Client: The target is a DUF2508 family protein from Bacillaceae: MKVEEVNMKMSTEDKLHVLQELREDIGEAAFRRAVAAVETKHILELMYYKGKRIERTELCNRVNLTLWGFGCEPMSYSWFRAWL

The starting nanobody is: QVQLQESGGGLVQAGGSLRLSCAASGTISSSYYMGWYRQAPGKEREFVATIDNDGLTLYADSVKGRFTISRDNAKNTVYLQMNSLKPEDTAVYYCAVRQKSYSGSYYRYDYWGQGTQVTVSS

Folding the sequences together gives this model.
Amino acid sequence: MKVEEVNMKMSTEDKLHVLQELREDIGEAAFRRAVAAVETKHILELMYYKGKRIERTELCNRVNLTLWGFGCEPMSYSWFRAWL
Amino acid sequence: QVQLQESGGGLVQAGGSLRLSCAASGTISSSYYMGWYRQAPGKEREFVATIDNDGLTLYADSVKGRFTISRDNAKNTVYLQMNSLKPEDTAVYYCAVRQKSYSGSYYRYDYWGQGTQVTVSS
Repeated sequence: MKVEEVNMKMSTEDKLHVLQELREDIGEAAFRRAVAAVETKHILELMYYKGKRIERTELCNRVNLTLWGFGCEPMSYSWFRAWL
Repeated sequence: QVQLQESGGGLVQAGGSLRLSCAASGTISSSYYMGWYRQAPGKEREFVATIDNDGLTLYADSVKGRFTISRDNAKNTVYLQMNSLKPEDTAVYYCAVRQKSYSGSYYRYDYWGQGTQVTVSS
């Protein structure tokens, strides 16, 4: 993994960690949306750095894996697409 | 160490506006949230708004649509624009920075300002 990719991953992990600590303050709905926003930005920045595109369904799937890891309800694809 | 200085509080009539500022000095990580909490007399401190270093904003439901958080990265300063103020917004407003330690510790590093009073008269 290139140095810049490592830095992007560590930055995203730190943000998600701090966001988890804010979870009780902001509430579950806001937390779920914030996790999705942070993860979506991270994945899109990685794809841009690599000169690659990602299908919106695959992006949604990856974001839902992160949401699963936090115990959050997954987003439907129709909701995710409209939310973008 | 991070030091925070709030400004912009005061007395305002209901329906009015105020803009709070919070200037941060010291070492801030590249992955942090700056924001505002408030505490009214006899009540628990409550979350108001936060913004991360990339511009992602989060608001308490009670202030959505009336308050706007923003930041100036060059000045390491966060602002809270408070419009359509209500007597229920009367509180001491605290600036906060929340970040993770880079030393591999699980210590949460929360930094707080001394607070600025906002009083909304009816």

Consultant: All structures and outcomes here are computed by structure prediction, not measured.

Client: Numbering sequentially along each chain, the first design has N53S in CDR2 and K100E in CDR3. The start has no reliable pose, so neither residue has known contacts. Do these mutations reduce affinity?

Consultant: Yes, predicted affinity decreases. The variant has no reliable pose either, so contacts cannot explain why. The start remains the reference, the design to beat.

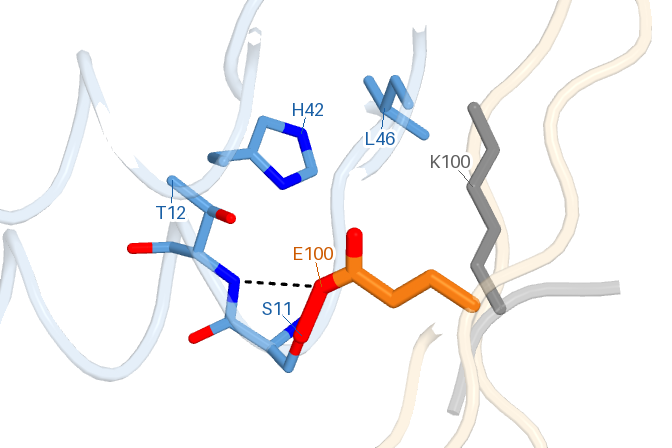
K100E near target Thr12 and His42, old binder overlaid on the new pose, with old side chains gray, new ones orange and target residues blue. Here and below, any dashes link polar atoms that lie close in one sampled model; some don't hold up in repeat predictions, and the text doesn't count them.

Client: Classify S31I with Y33F, both in CDR1 and likewise without known contacts: enhancing, reducing or neutral?

Consultant: Strongly affinity-enhancing, by prediction, and both mutations enter the reference. A pose emerges, with Phe33 against the target's helical Lys15 and Val18, while Ile31 makes no consistent contact. Dropping tyrosine's hydroxyl may suit that largely nonpolar surface, though neither mutation is tested alone.

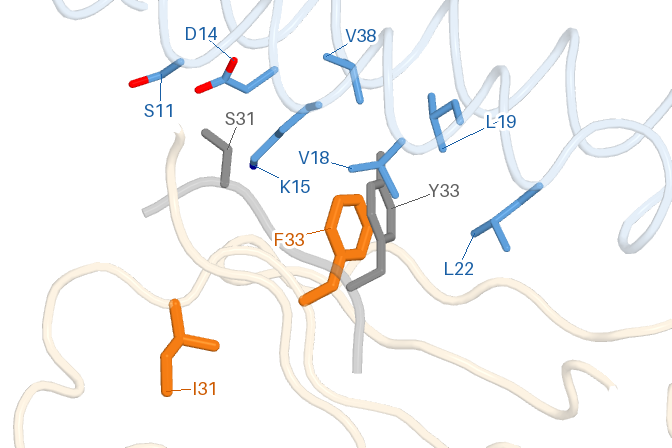
Y33F and S31I with target residues including Lys15, Val18 and Leu22.

Client: Leu56 in CDR2 rests on the target's Ala34, while Tyr102 in CDR3 has no stable contact. How does L56A with Y102A look for binding?

Consultant: Very poor; predicted binding deteriorates sharply, and no dependable pose remains. Alanine may be too short to cover the target's small nonpolar side chain, although Tyr102 could also matter to its own loop.

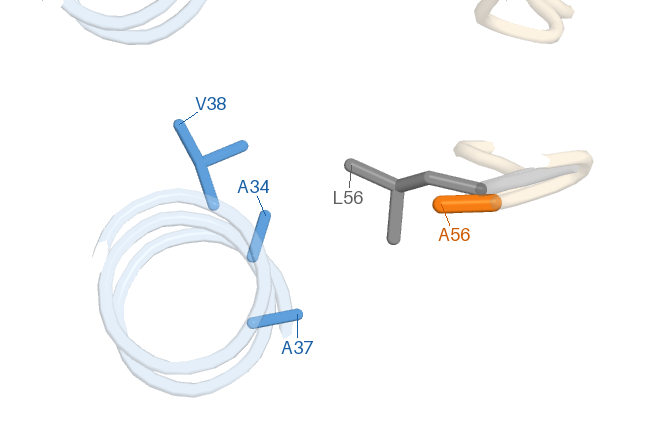
L56A on the earlier pose, near target Ala34, Ala37 and Val38.

Client: Thr50 in CDR2 grazes the target's Leu22, and Gly104 in CDR3 makes no regular contact. Tighter or looser after T50R and G104P?

Consultant: Much looser in the prediction, with the pose now uncertain. Arginine may force a bulky charge against a hydrophobic patch, or proline may restrict a backbone that needs glycine's freedom.

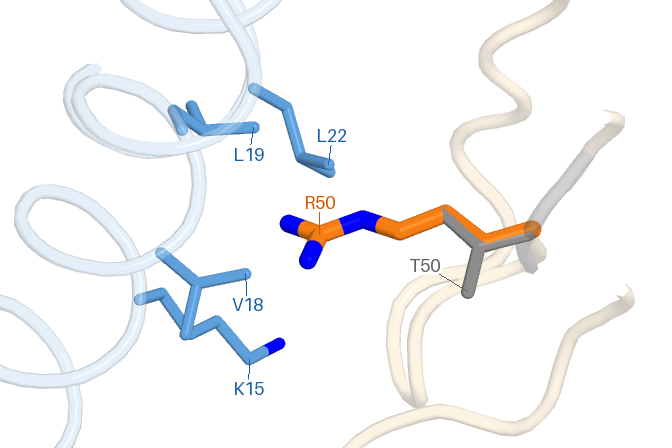
T50R on the earlier pose, near target Val18, Leu19 and Leu22.

Client: Neither Tyr102 nor Ser105 in CDR3 consistently touches the target. Is the Y102R, S105L version a better binder than the reference?

Consultant: No, it is predicted to be poorer. The new residues make no lasting contact either, but the binder's Tyr32 loses its hydrogen bond to the target's Ser11. That suggests an indirect effect through the loops.

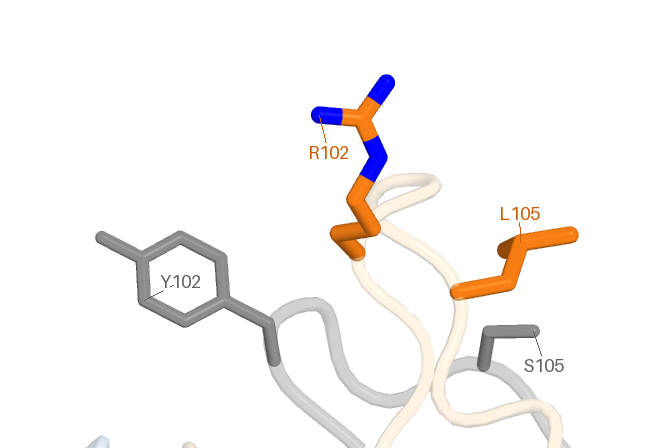
S105L and Y102R, with no target residue close enough to draw.

Client: Asn53 now hydrogen-bonds to the target's Lys15, and Arg108 in CDR3 lies against its Glu21, forming a salt bridge. Is N53S with R108V predicted to be an improvement?

Consultant: No, a large step backward, without a credible pose. Valine cannot pair with glutamate, and serine may fall short of the lysine, so two polar links are probably at stake.

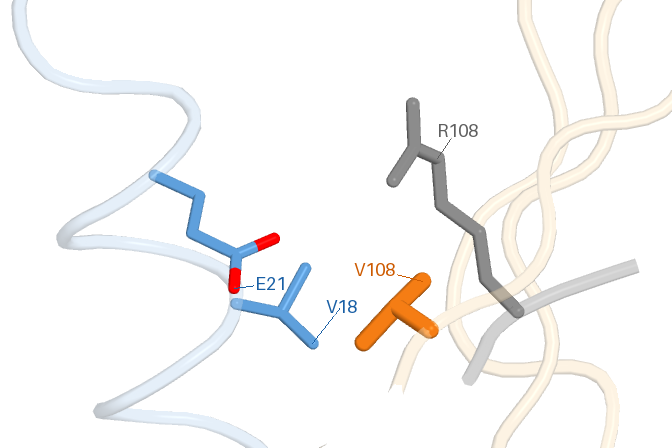
R108V with target Val18 and Glu21.

Client: Asp54 in CDR2 forms a salt bridge with the target's Lys15 and leans on Lys41, but sits near the like-charged Glu45. Ser105 has no firm contact. Do D54L and S105F reduce affinity?

Consultant: Yes, predicted affinity falls steeply, and the pose becomes unreliable. Leucine would remove the repulsion but also the salt bridge, plausibly a bad trade beside two lysines. Phe105 may contribute too.

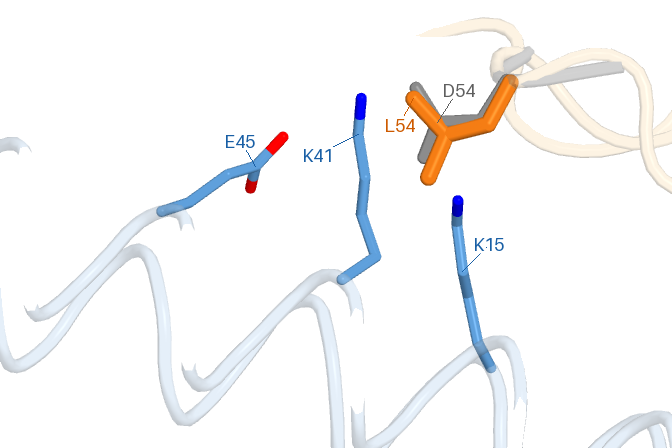
D54L on the earlier pose, near target Lys15, Lys41 and Glu45.

Client: Lys100 only brushes the target's Asn7, Ser11 and Asp14, and Gly104 has no steady partner. How would you classify K100H with G104I?

Consultant: Neutral in the prediction, so the reference stands. His100 packs against Asp14, while Ile104 finds no partner. The pose shifts: the binder's Ile31 gains the target's Ser11, Asp14 and Lys15, while Tyr32 loses Ser11 and Asp14. Gains and losses seem to cancel.

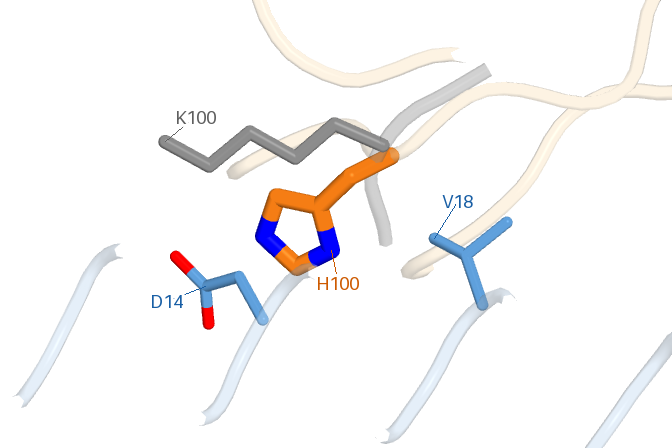
K100H near target Asp14 and Val18, old binder overlaid on the new pose.

Client: Phe33 covers the target's Lys15 and Val18, and Asn53 hydrogen-bonds to that lysine. How does F33I with N53Y look?

Consultant: Very poor; modelled binding deteriorates badly, and no convincing pose survives. Branched isoleucine may not replace a flat ring, and tyrosine may be too large to reproduce asparagine's hydrogen bond.

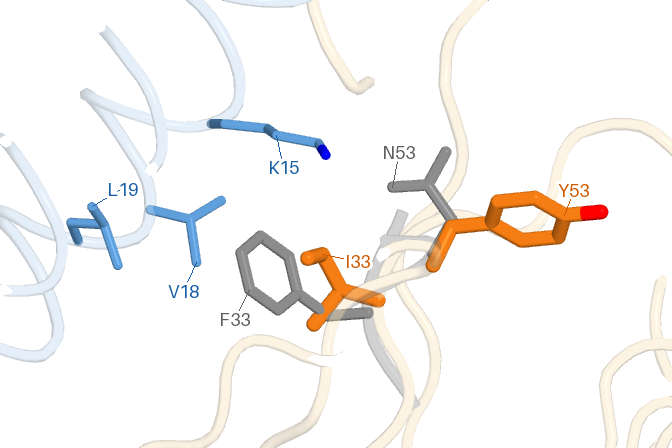
F33I and N53Y on the earlier pose, near target Lys15, Val18 and Leu19.

Client: Ser103 and Tyr109, both in CDR3, lack consistent target contacts. Tighter or looser after S103R and Y109T?

Consultant: Tighter, as predicted by the model, so this becomes the reference. Thr109 hydrogen-bonds to the target's Glu21, while Arg103 has no stable contact. The pose shifts, bringing Phe33 onto the target's Leu22 and letting framework Tyr37 pack against and hydrogen-bond to its Asp25. Asp54 moves clear of Glu45, though Tyr32 leaves Ser11 and Phe47 leaves Leu22. The new hydrogen bonds and reduced repulsion could explain the gain, which belongs to the pair.

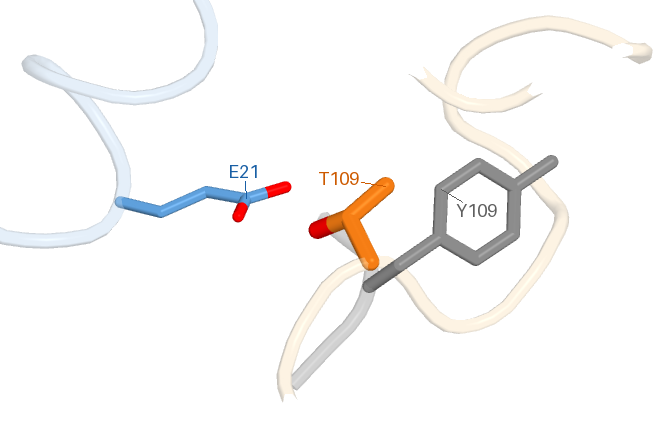
Y109T near target Glu21, old binder overlaid on the new pose.

Client: Asp54 still pairs with the target's Lys15 and touches Lys41, and Thr109 has its bond to Glu21. Is the D54R, T109S version the better binder?

Consultant: No, it is expected to be far poorer, and its pose is unresolved. Arginine puts a positive charge beside two lysines. Serine keeps a hydroxyl, so I suspect the charge reversal more, without being able to separate them.

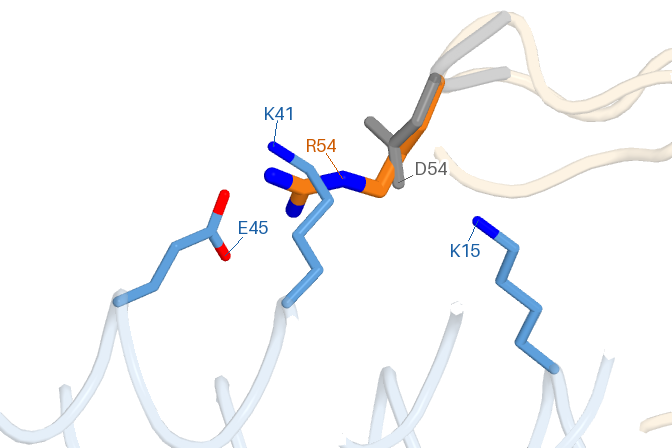
D54R on the earlier pose, near target Lys15, Lys41 and Glu45.

Client: Phe33 now sits against the target's Lys15, Val18, Leu19 and Leu22, and Asp54 has its salt bridge. Do F33W and D54N improve on the reference?

Consultant: No, a big predicted step backward, with no trustworthy pose. Tryptophan may overfill the space phenylalanine fits, while asparagine keeps aspartate's size but gives up its charge.

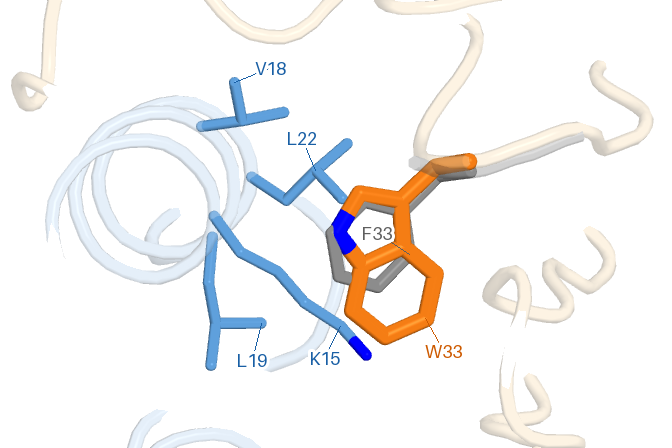
F33W on the earlier pose, near target Lys15, Val18, Leu19 and Leu22.

Client: In CDR2, Leu56 contacts the target's Ala34 and Ala37, and Leu58 its Ile26 and Ala34. Do L56F and L58V reduce affinity?

Consultant: Yes, computed affinity drops greatly, and the binder has no settled placement. Both residues remain hydrophobic, so shape probably matters: phenylalanine may crowd the alanines, and valine may not reach Ile26.

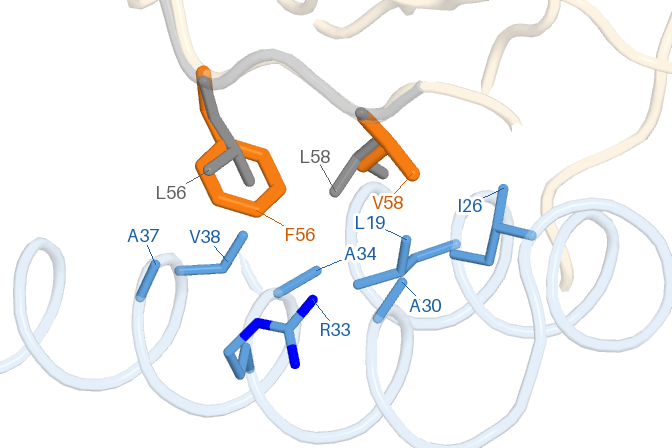
L56F and L58V on the earlier pose, near target Ile26, Ala34 and Ala37.

Client: Asn53 and Asp54 both engage the target's Lys15, and Asp54 also touches Lys41. Classify N53T with D54E.

Consultant: Strongly affinity-reducing in the prediction, leaving no clear pose. Glutamate preserves the negative charge, so charge alone does not rescue this pair. Its extra length, or threonine's shorter reach, may spoil the geometry around Lys15.

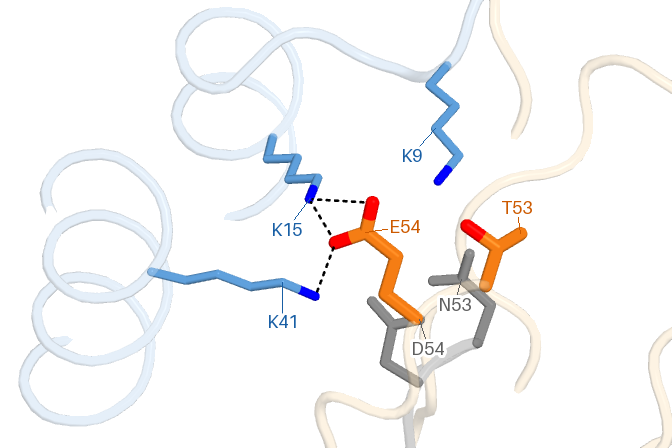
D54E and N53T with target Lys9, Lys15 and Lys41.

Client: Tyr32 in CDR1 lies on the target's Asp14 and Lys15, and Asp54 bridges to that lysine. How does Y32E with D54V look?

Consultant: Very poor; predicted binding worsens markedly, and the pose is in doubt. Glu32 would trade ring packing for a negative charge near Asp14, and valine cannot form the salt bridge. Either could be responsible.

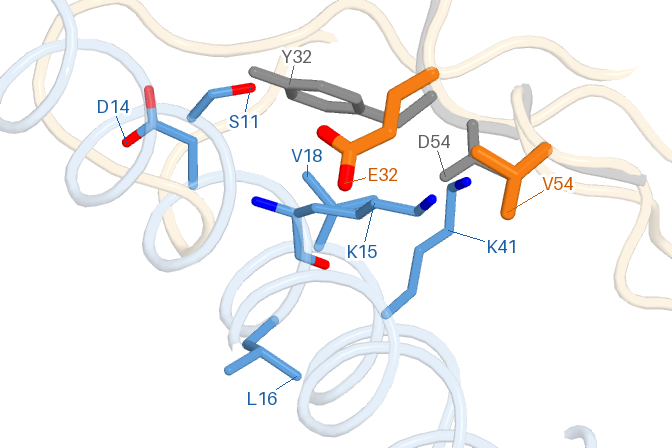
Y32E and D54V on the earlier pose, near target Asp14, Lys15 and Lys41.

Client: With Asp54 beside the target's Lys15 and Lys41, and Leu56 over its Ala34 and Ala37, is binding tighter or looser after D54S and L56I?

Consultant: Predicted to be far looser, with no well-defined pose. Serine lacks the charge, and isoleucine branches closer to the backbone than leucine, which may disturb the fit over the alanines.

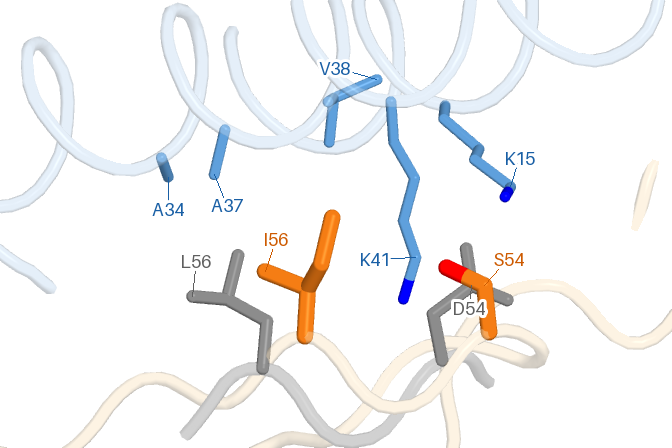
L56I and D54S with target Lys15, Ala34, Ala37 and Lys41.

Client: Which design is best overall?

Consultant: The one carrying S31I, Y33F, S103R and Y109T. It is predicted to bind far better than the start, although its modelled interface is only moderately certain. Its sequence is: QVQLQESGGGLVQAGGSLRLSCAASGTISSIYFMGWYRQAPGKEREFVATIDNDGLTLYADSVKGRFTISRDNAKNTVYLQMNSLKPEDTAVYYCAVRQKSYRGSYYRTDYWGQGTQVTVSS

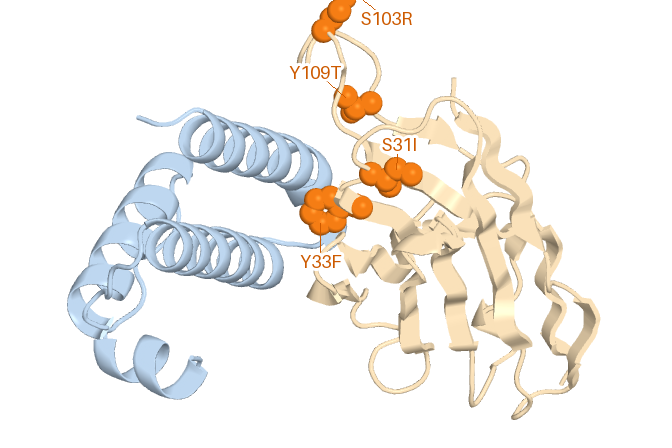
The whole final complex, target pale blue and binder pale orange, with side chains that differ from the start as orange spheres.

Client: What does this target want from a binder?

Consultant: The predictions favor well-fitted hydrophobic side chains on its helices. The binder's Phe33 covers the target's Val18, Leu19, Leu22 and Lys15, with Tyr32 alongside on Asp14 and Lys15. Leucines at binder positions 56 and 58 cover Ile26, Ala34 and Ala37, and framework Phe47 lies on Asp25 and Ile26.

They also favor polar partners for the target's charges. Its Lys15 takes salt bridges from Asp52 and Asp54 and a hydrogen bond from Asn53. Its Glu21 takes a hydrogen bond from Thr109 and a salt bridge from Arg98, which also packs on Val18 and Leu22. Its Asp25 takes Tyr37's hydroxyl. One like-charge pairing remains, the binder's Lys64 near the target's Arg33, and is untested.

The predictions argue against replacing Asn53 or Asp54, reshaping Phe33 or the two leucines, or adding a bulky charge at binder position 50. Even loop residues without contacts may matter. Because the mutations all come in pairs, these preferences for individual positions remain inferences.